# Fitting a nanobody to the helices and loops of a DUF4145 protein

How does a binder grip a surface where greasy leucines lie among threonines, serines and charged side chains? It must cover the nonpolar patches without stranding polar groups away from water. That is the problem posed by this site on a bacterial DUF4145 domain-containing protein.

Target sequence: MQLLNFINTTQLDNCVEVERAKLLCFYHYKETGEGIFTMTQIKNLMIESGYNAPNPSRLKNKLLKGKDKIFLPEKKDKSKFIFISAKLQELESSLNELWDDTETIDSDSELLEESKFCGKRKYLDKLIHQINHSYAHNCYDACAVLMRRLFEVALVLSFQHYNIDDDIKNKSDSGYIMLEGIVKNAKNNKTLKLSRIKNEFDTFRKVGNFSAHNITYTAGKKDIDDIKLNYRVMLEELFNKSGFPV

Starting nanobody: QVQLQESGGGLVQAGGSLRLSCAASGHTGSTFATGWFRQAPGKEREFVGAIILVSSYTSYADSVKDRFTISRDNAKNTVYLEMNNLKPEDTAVYYCAAMRAKRSNLPDPNSYIYWGQGTQVTVSS

Computed backbone of the complex, before any changes:
């Protein structure tokens, strides 16, 4: 399970601090099997996930006492905390299917899941079909260029949906500025309110630049596969931001 | 299997307030989010708002954003829609719905597996 997908699904960026700590501890438990925490580990989980460092005493109080109580002190070491069994069961009942194996099988058969992304606009369907076709036929340079184009199109459509696309137009001809400028605007854009997937936007912008410094370099399958999970997360978010729910 | 039952609908004057309840029973622990939808006669079902239960995150349609509030009572397995400053345009059958975490898309009615029977809200001028 990718952390960015977990953050987007649960809307962790829009949660109060105690809810973030609770859900990040659950994510760590699901990824590693480790269900025992210290306040230092919880602080580190929050920082590593890109959140502000908590006040440890205040956060500990909320996690151990009152309405947000989710932990008990360990009997042998009171500096260690374990999930209250009933609370852990509630989290598991709601969230465990995010770690379901059927997700991985479907994602490996197509680079972009056509049942999810197609059917919105014919020109988007054409790009998605061409991306999947080029990937399936080992045309990875073509695949990378098409992925960058689809990223650019989805990003522009998101600006258009929020009626802020004037911010990314040339003054002289009302055409759109270069993708580098669009990405820069998007990453700091308070209207789009993009998740932390925006931190990967420069990677998606540069996909297809494999030959920029070496005309003999050709893209391999690894060049696509290293970014494909984050690219799918990005595309889901930008389609939703474009008014094309997925 | 989750069963949902809406209540609290009725007739109210424009500018008034109403609180709808969505009571859940059955295997309620598997629910990731609860959504509210509405349907006026001859119109398609419209997203009103939703709550992600594990994070308490709420999302609303633009037409209701500053007037409607979604909340929950975990002890009673109940989600509420508090509707304030009601307008004649809010007249509809209101449905609550539940989704699982996988393939979650809060505004999309196709992401919701379980649906209530609906409760009528009528706003008179």
């Amino acid at each position: 399970m990718q952390l960015l997908n977990f953050i987007n699904t649960t809307q962790l960026d829009n949660c109060v601090e105690v809810e973030r700590a609770k859900l990040l501890c659950f994510y760590h438990y699901k990824e590693t099997g480790e269900g025992i925490f210290t306040m230092t580990q919880i602080k580190n989980l929050m920082i590593e996930s890109g959140y502000n460092a908590p006040n440890p005493s205040r956060l500990k109080n909320k996690l151990l006492k009152g309405k947000d109580k989710i932990f008990l002190p360990e009997k042998k070491d009171k500096s260690k905390f374990i999930f209250i069994s009933a609370k852990l069961q509630e989290l598991e009942s709601s969230l465990n299917e995010l770690w379901d194996d059927t997700e991985t099988i479907d994602s490996d058969s197509e680079l972009l899941e056509e049942s999810k992304f197609c059917g919105k606009r014919k020109y988007l369907d054409k790009l998605i079909h061409q991306i999947n076709h080029s990937y399936a036929h080992n045309c990875y340079d073509a695949c990378a260029v098409l992925m960058r184009r689809l990223f650019e199109v989805a990003l522009v459509l998101s600006f258009q949906h929020y009626n802020i696309d004037d911010d990314i137009k040339n003054k002289s001809d009302s055409g759109y500025i270069m993708l580098e400028g669009i990405v820069k605007n998007a990453k700091n854009n308070k209207t789009l309110k993009l998740s932390r997937i925006k931190n990967e936007f420069d990677t998606f912008r540069k996909v297809g630049n494999f030959s920029a410094h070496n005309i003999t370099y050709t893209a391999g399958k690894k060049d696509i596969d290293d970014i494909k999970l984050n690219y799918r997360v990005m595309l889901e978010e930008l389609f939703n931001k474009s008014g094309f729910p997925v | 299997q989750v069963q949902l039952q809406e209540s609290g609908g009725g007739l109210v004057q424009a500018g008034g307030s109403l609180r709808l309840s969505c009571a859940a029973s059955g295997h309620t622990g598997s629910t990731f989010a609860t959504g509210w939808f509405r349907q006026a006669p001859g119109k398609e079902r419209e997203f009103v708002g939703a709550i992600i239960l594990v994070s308490s995150y709420t999302s609303y349609a633009d037409s209701v954003k500053d007037r409607f509030t979604i909340s929950r009572d975990n002890a009673k397995n109940t989600v509420y829609l508090e509707m304030n400053n009601l307008k004649p345009e809010d007249t509809a059958v209101y449905y609550c719905a539940a989704m699982r975490a996988k393939r979650s898309n809060l505004p999309d009615p196709n992401s919701y597996i379980y649906w209530g029977q609906g409760t009528q809200v009528t706003v008179s001028s």

All structures and effects described here are model predictions, untested by experiment. Residues are numbered sequentially along each chain. Every mutation is in the nanobody, and each design is built on and compared with the current lead, the best so far.

## Contacts across the three binding loops

The predicted outcome of Thr31→Ile in CDR1 with Asn105→Asp in CDR3 is improved engagement. Thr31 makes a backbone hydrogen bond with target Ser94, which isoleucine only grazes. Asn105 hydrogen-bonds to target Asn240 and the Val246 backbone, whereas aspartate has no lasting contact. These lost contacts do not explain the gain, and neither mutation can be credited alone. Both enter the current lead.

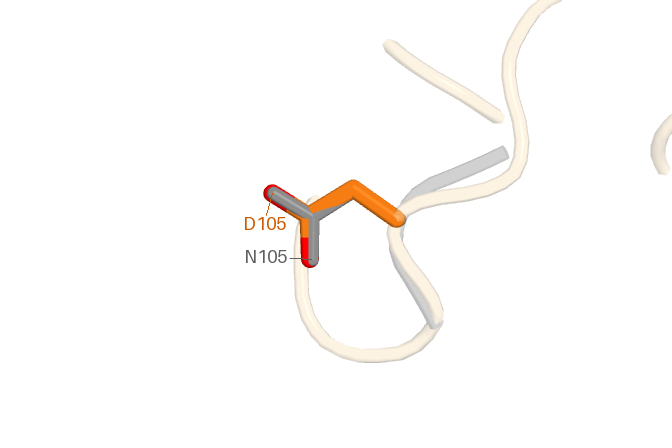
Asn105→Asp, with the old binder overlaid on the new pose and no target residue near enough to draw; close-ups show old side chains in gray, new ones in orange and target residues in blue. The close-ups each come from a single predicted structure, whose polar contacts are dashed; only those that persist from model to model count as bonds in the text.

If Tyr57→Asn is made in CDR2, the nanobody is expected to bind worse. Tyrosine lies against target Gln11 and Asn14. Asparagine keeps the Asn14 contact and hydrogen-bonds to the Gln11 backbone, but the binder's Ser55 loses its bond to the target's Thr10 backbone. A small amide probably cannot replace the ring's broad surface.

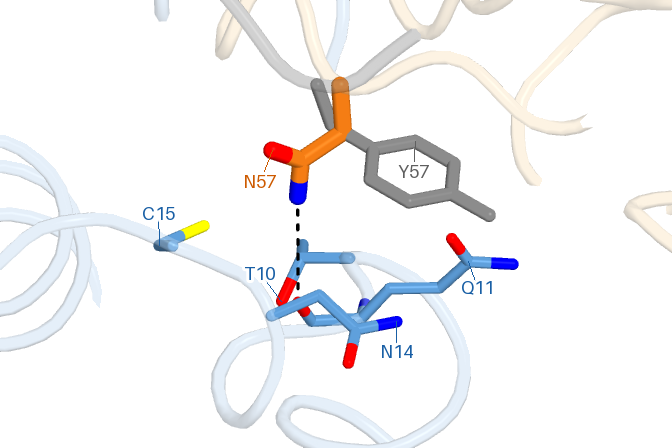
Tyr57→Asn beside target Thr10, Gln11, Asn14 and Cys15.

The model says Ser104→Gly in CDR3 weakens the interface. Serine brushes target Thr9 and Lys222, while glycine makes no persistent contact. Even that light touch may matter, or glycine may make the loop too flexible.

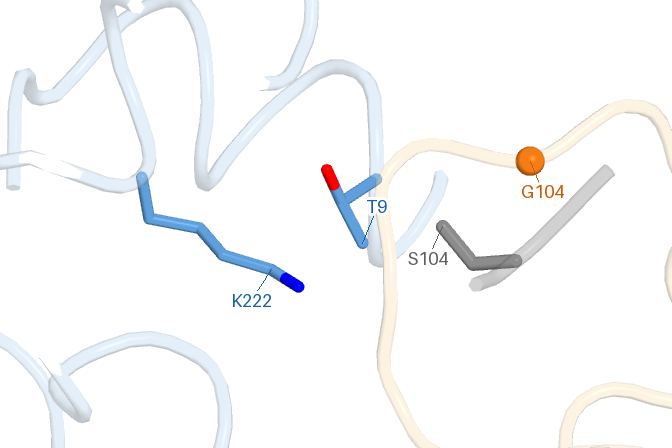
Ser104→Gly near target Thr9 and Lys222.

## CDR2 and the target's N-terminal stretch

For Val54→Asn, the predicted outcome is a large loss. Valine nestles against target Leu23 and Leu95, with a backbone hydrogen bond to Lys22. With asparagine, the model cannot place the nanobody reliably. The likely cost is pushing a polar amide against leucine side chains, which offer it no hydrogen bonds.

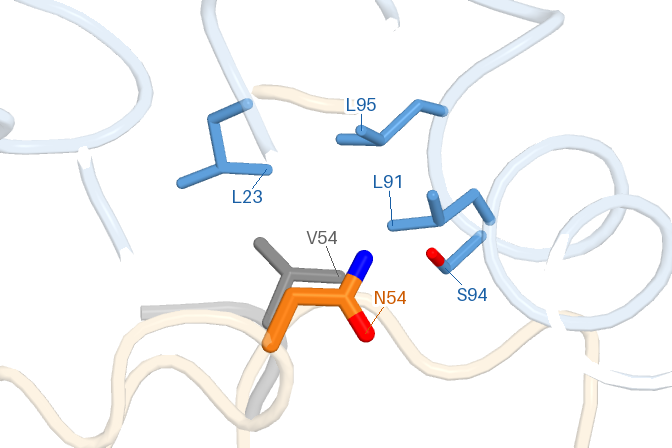
Val54→Asn, overlaid on the earlier pose, with target Leu23, Leu91, Ser94 and Leu95.

With Ile52→Lys and Tyr57→Asp, the nanobody is predicted to bind far worse. In the current lead, Ile52 rests on target Thr10 and Gln11, next to Tyr57 on Gln11 and Asn14. The variant has no dependable pose. Burying charges against this neutral stretch is plausibly expensive, though either mutation could be responsible.

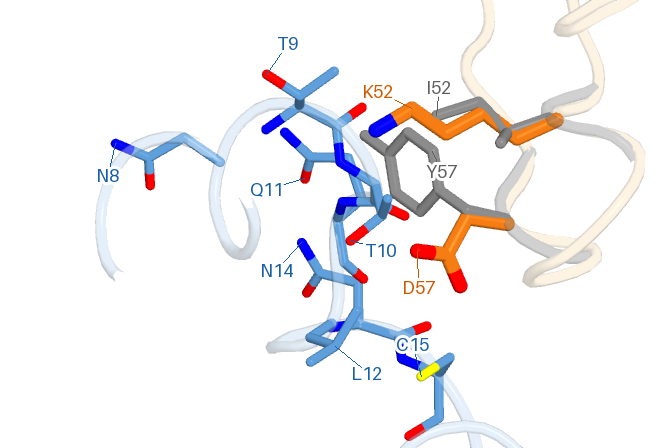
Ile52→Lys and Tyr57→Asp, overlaid on the earlier pose, with target residues including Thr10, Gln11 and Asn14.

According to the model, Ser55→Tyr greatly weakens the interface. Tyrosine keeps serine's hydrogen bond to the target's Thr10 backbone, adds one to the Gln11 backbone, and presses against Thr10, Cys15, Glu19 and Leu23. The binder's Ser104 also gains a bond to target Lys222. Added contacts do not account for a loss; perhaps the ring is too bulky here.

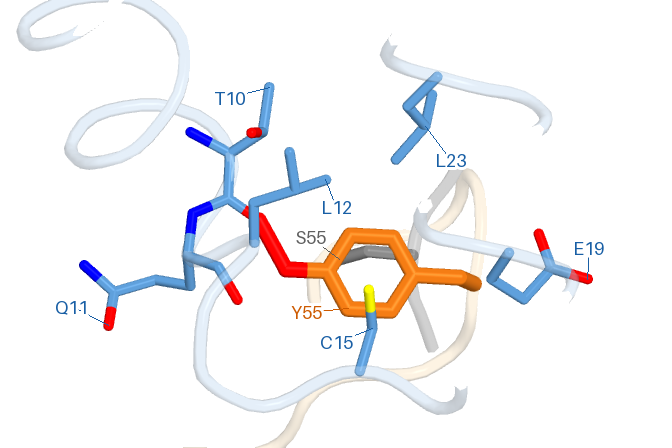
Ser55→Tyr among target Thr10, Gln11, Cys15, Glu19 and Leu23.

## Around target Glu97 and Thr10

The computed outcome of Ser30→Trp in CDR1 with Arg100→Tyr in CDR3 is a loss. Serine skims target Ser93 and Ser94, and tryptophan merely extends that glancing contact to Glu97. Tyrosine still leans on target Glu97 but cannot form arginine's salt bridge. The missing charge pair is a likely cause, although the tryptophan may contribute.

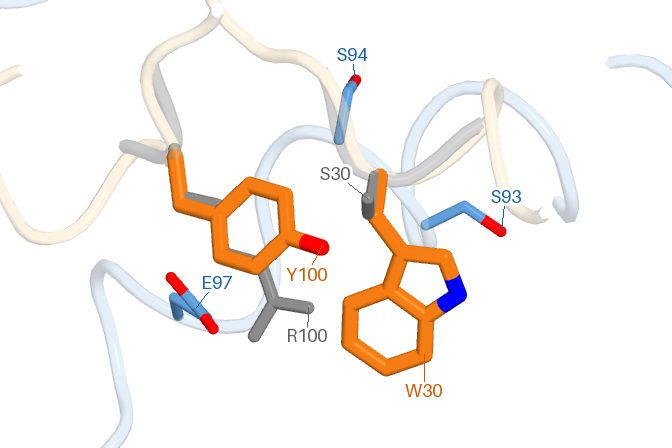
Ser30→Trp and Arg100→Tyr near target Ser93, Ser94 and Glu97.

If Ile52→Gln accompanies Arg100→Tyr, expected binding is far worse. The pair replaces both the nonpolar cover on target Thr10 and Gln11 and the charge facing Glu97, and no reliable pose emerges. Because the preceding design holds a pose despite Tyr100, suspicion falls on the glutamine or the combination.

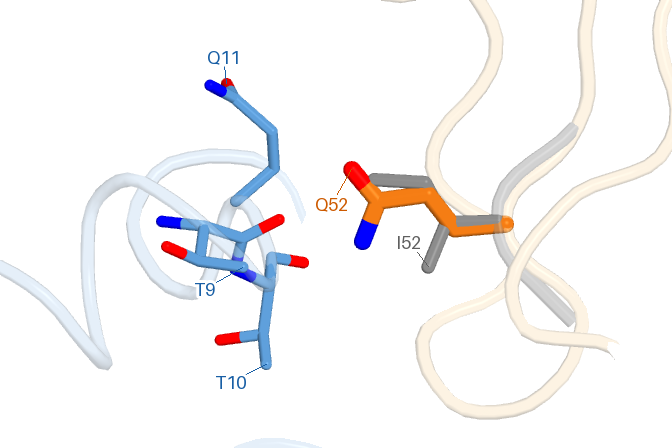
Ile52→Gln, overlaid on the earlier pose, with target Thr9, Thr10 and Gln11.

The model says Ser55→Asn leaves the interface about as strong. Asparagine preserves the bond to the target's Thr10 backbone and reaches Cys15, Glu19 and Leu23. Elsewhere, the binder's Ser104 bonds to target Lys222, while its Phe32 loses contact with Thr10. Position 55 apparently accepts a compact polar group more readily than a ring. The current lead keeps serine.

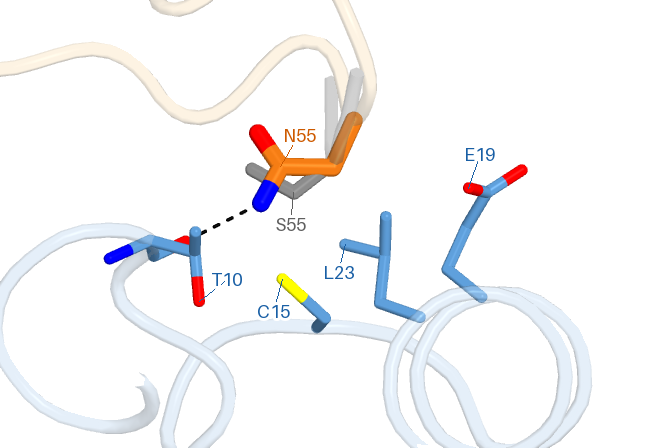
Ser55→Asn beside target Thr10, Cys15, Glu19 and Leu23.

For Ala101→Ser in CDR3, the predicted outcome is essentially no change. Serine retains alanine's contact with target Leu98 and adds hydrogen bonds to the Ser94 and Leu98 backbones; the bond from binder Ser104 to target Lys222 appears again. The new bonds may only repay the cost of taking a hydroxyl out of water. Alanine stays.

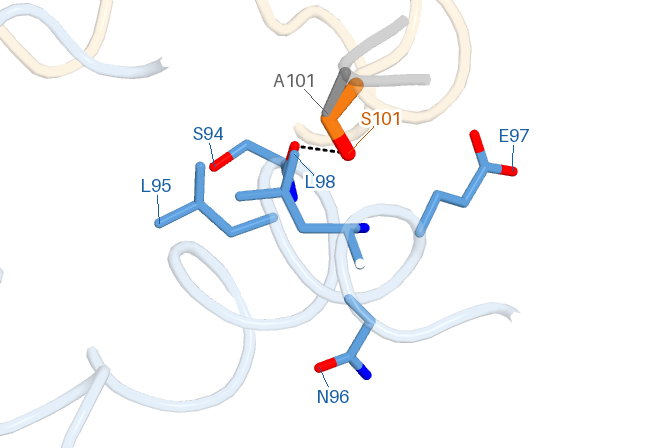
Ala101→Ser alongside target Ser94 through Leu98.

## The leucine patch and its flanks

With Ile31→Phe and Phe32→Ile in CDR1, the nanobody is predicted to bind far worse. Position 31 goes from grazing target Ser94 to making a backbone hydrogen bond with it. Phe32 spans target Thr9, Thr10 and Leu95, whereas isoleucine misses Thr10, which the binder's Val54 now touches. The ring may fill this space better, but the swap does not separate the two effects.

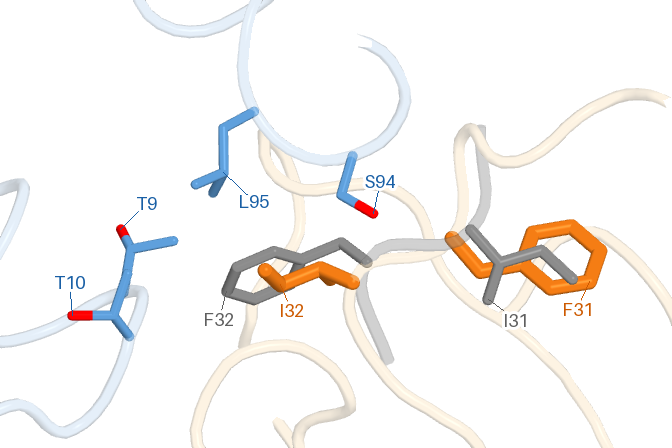
Ile31→Phe and Phe32→Ile with target Thr9, Thr10, Ser94 and Leu95.

In the model, Tyr57→Asn with Arg100→Tyr weakens the interface severely. The ring on target Gln11 and Asn14 and the salt bridge to Glu97 are removed together, and the pose becomes uncertain. Each mutation appears earlier in a design with a smaller loss, suggesting that one anchor can hold the pose when the other goes.

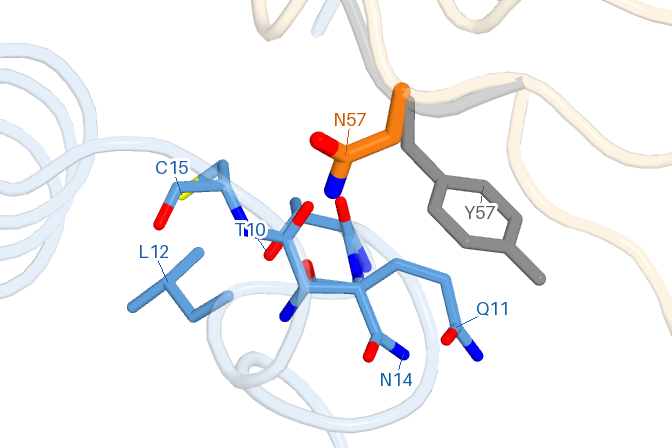
Tyr57→Asn, overlaid on the earlier pose, with target residues including Thr10, Gln11 and Asn14.

The computed outcome of Val54→Arg with Tyr57→Leu is a large loss. Valine's fit against target Leu23 and Leu95 and tyrosine's against Gln11 and Asn14 give way to a complex the model cannot settle. Arginine, like asparagine, probably suits the leucine patch poorly, but the change at 57 may share the blame.

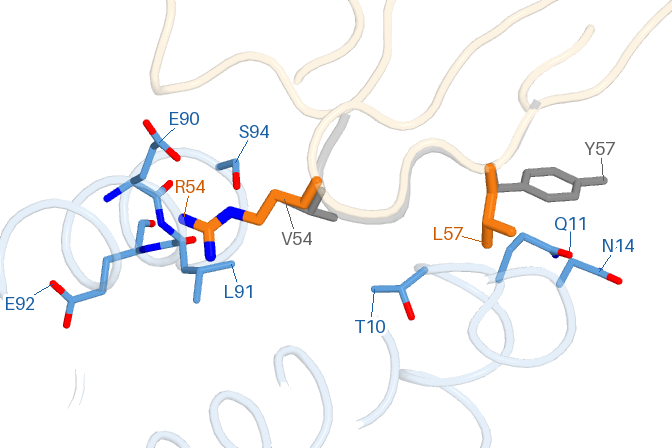
Val54→Arg and Tyr57→Leu, overlaid on the earlier pose, with target residues including Gln11, Asn14, Leu91 and Ser94.

## CDR3 and CDR1 near target Thr9 and Ser93

If Ser104→Thr is made, the nanobody is expected to bind better. Where serine only brushes target Thr9 and Lys222, threonine sits against Thr9 and hydrogen-bonds to Lys222. The backbones of binder Gly29 and Ser30 also gain bonds to target Ser93, and Val54 reaches Thr10. Serine bonds to Lys222 in earlier designs without a net benefit, so the extra methyl group probably matters, filling space or steadying the loop. This fits the loss with glycine. Thr104 joins the current lead.

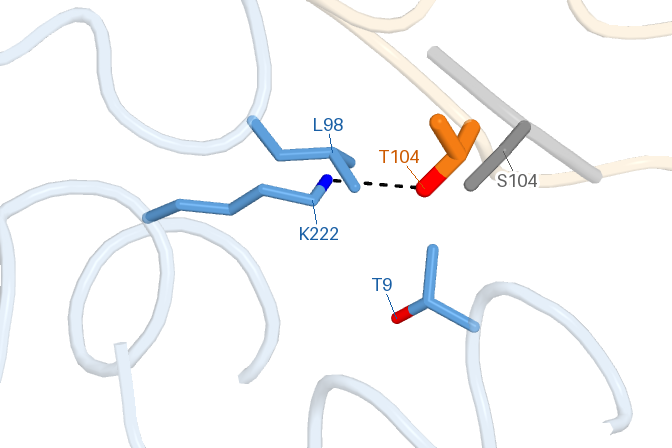
Ser104→Thr with target Thr9, Leu98 and Lys222.

The model says Phe32→Pro with Arg100→Ser greatly weakens the interface. The nanobody adopts a different pose: proline meets target Gln11 in place of Thr9, Thr10 and Leu95, and serine has no stable contact to replace the Glu97 salt bridge. Losing both the ring and the charge plausibly releases the original grip.

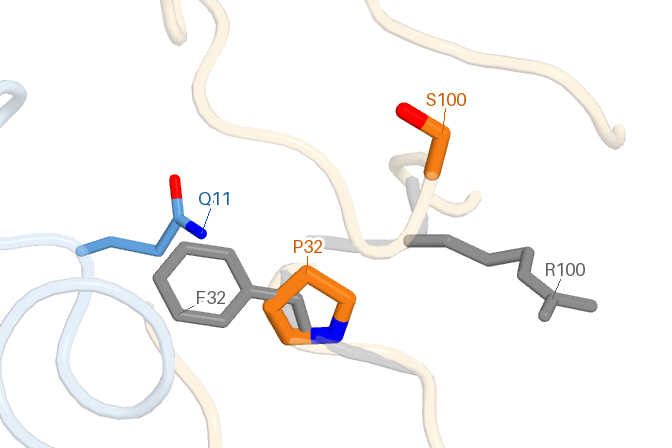
Phe32→Pro and Arg100→Ser, with the old binder overlaid on the new pose, and target Gln11.

For Gly29→Asn with Ile52→Tyr, the predicted outcome is a large loss. Position 29 keeps its backbone bond with target Ser94 but loses the one to Ser93, as does binder Ser30. Tyr52 touches target Gln11 but no longer Thr10; binder Val54 also leaves Thr10, and Ser55 leaves Gln11. Either larger side chain could be nudging the loops out of place.

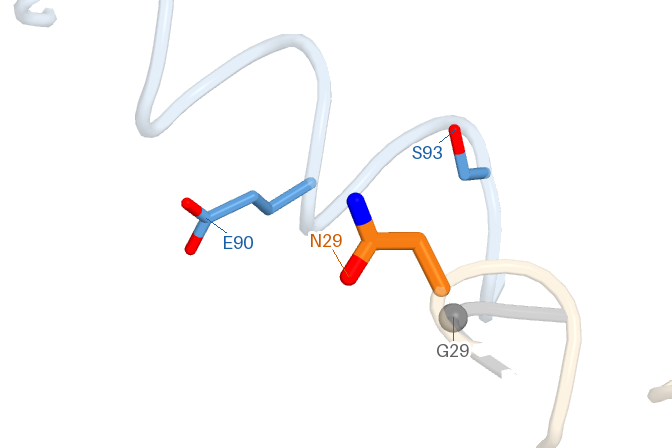
Gly29→Asn near target Glu90 and Ser93.

## What this target asks of a binder

The best design carries Thr31→Ile, Asn105→Asp and Ser104→Thr. It has a confidently modelled interface and is predicted to bind far better than the starting nanobody.

Final sequence: QVQLQESGGGLVQAGGSLRLSCAASGHTGSIFATGWFRQAPGKEREFVGAIILVSSYTSYADSVKDRFTISRDNAKNTVYLEMNNLKPEDTAVYYCAAMRAKRTDLPDPNSYIYWGQGTQVTVSS

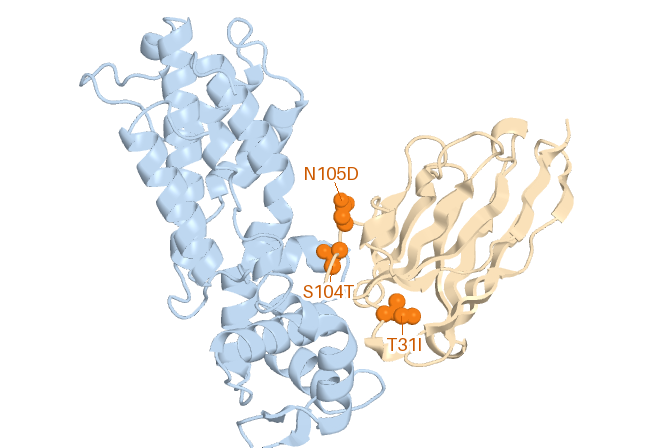
The final complex, with the target pale blue, the nanobody pale orange and side chains that differ from the start as orange spheres.

The predictions favor a nonpolar center: binder Val54 against target Thr10, Leu23 and Leu95, Phe32 across Thr9, Thr10 and Leu95, and Ile52 on Thr10 and Gln11. Around it, they favor Tyr57's ring over target Gln11 and Asn14, Arg100's positive charge at Glu97, and Thr104's methyl and hydroxyl between Thr9 and Lys222. Support for Phe32, Ile52 and Arg100 comes only from paired mutations, as does that for Gly29, whose backbone meets target Ser93 and Ser94.

Small side chains suit binder positions 55 (serine or asparagine) and 101 (alanine or serine). The predictions argue against polar or charged replacements at 52 and 54, a bulky ring at 55, glycine at 104, and giving up the Tyr57 ring or the Arg100 salt bridge.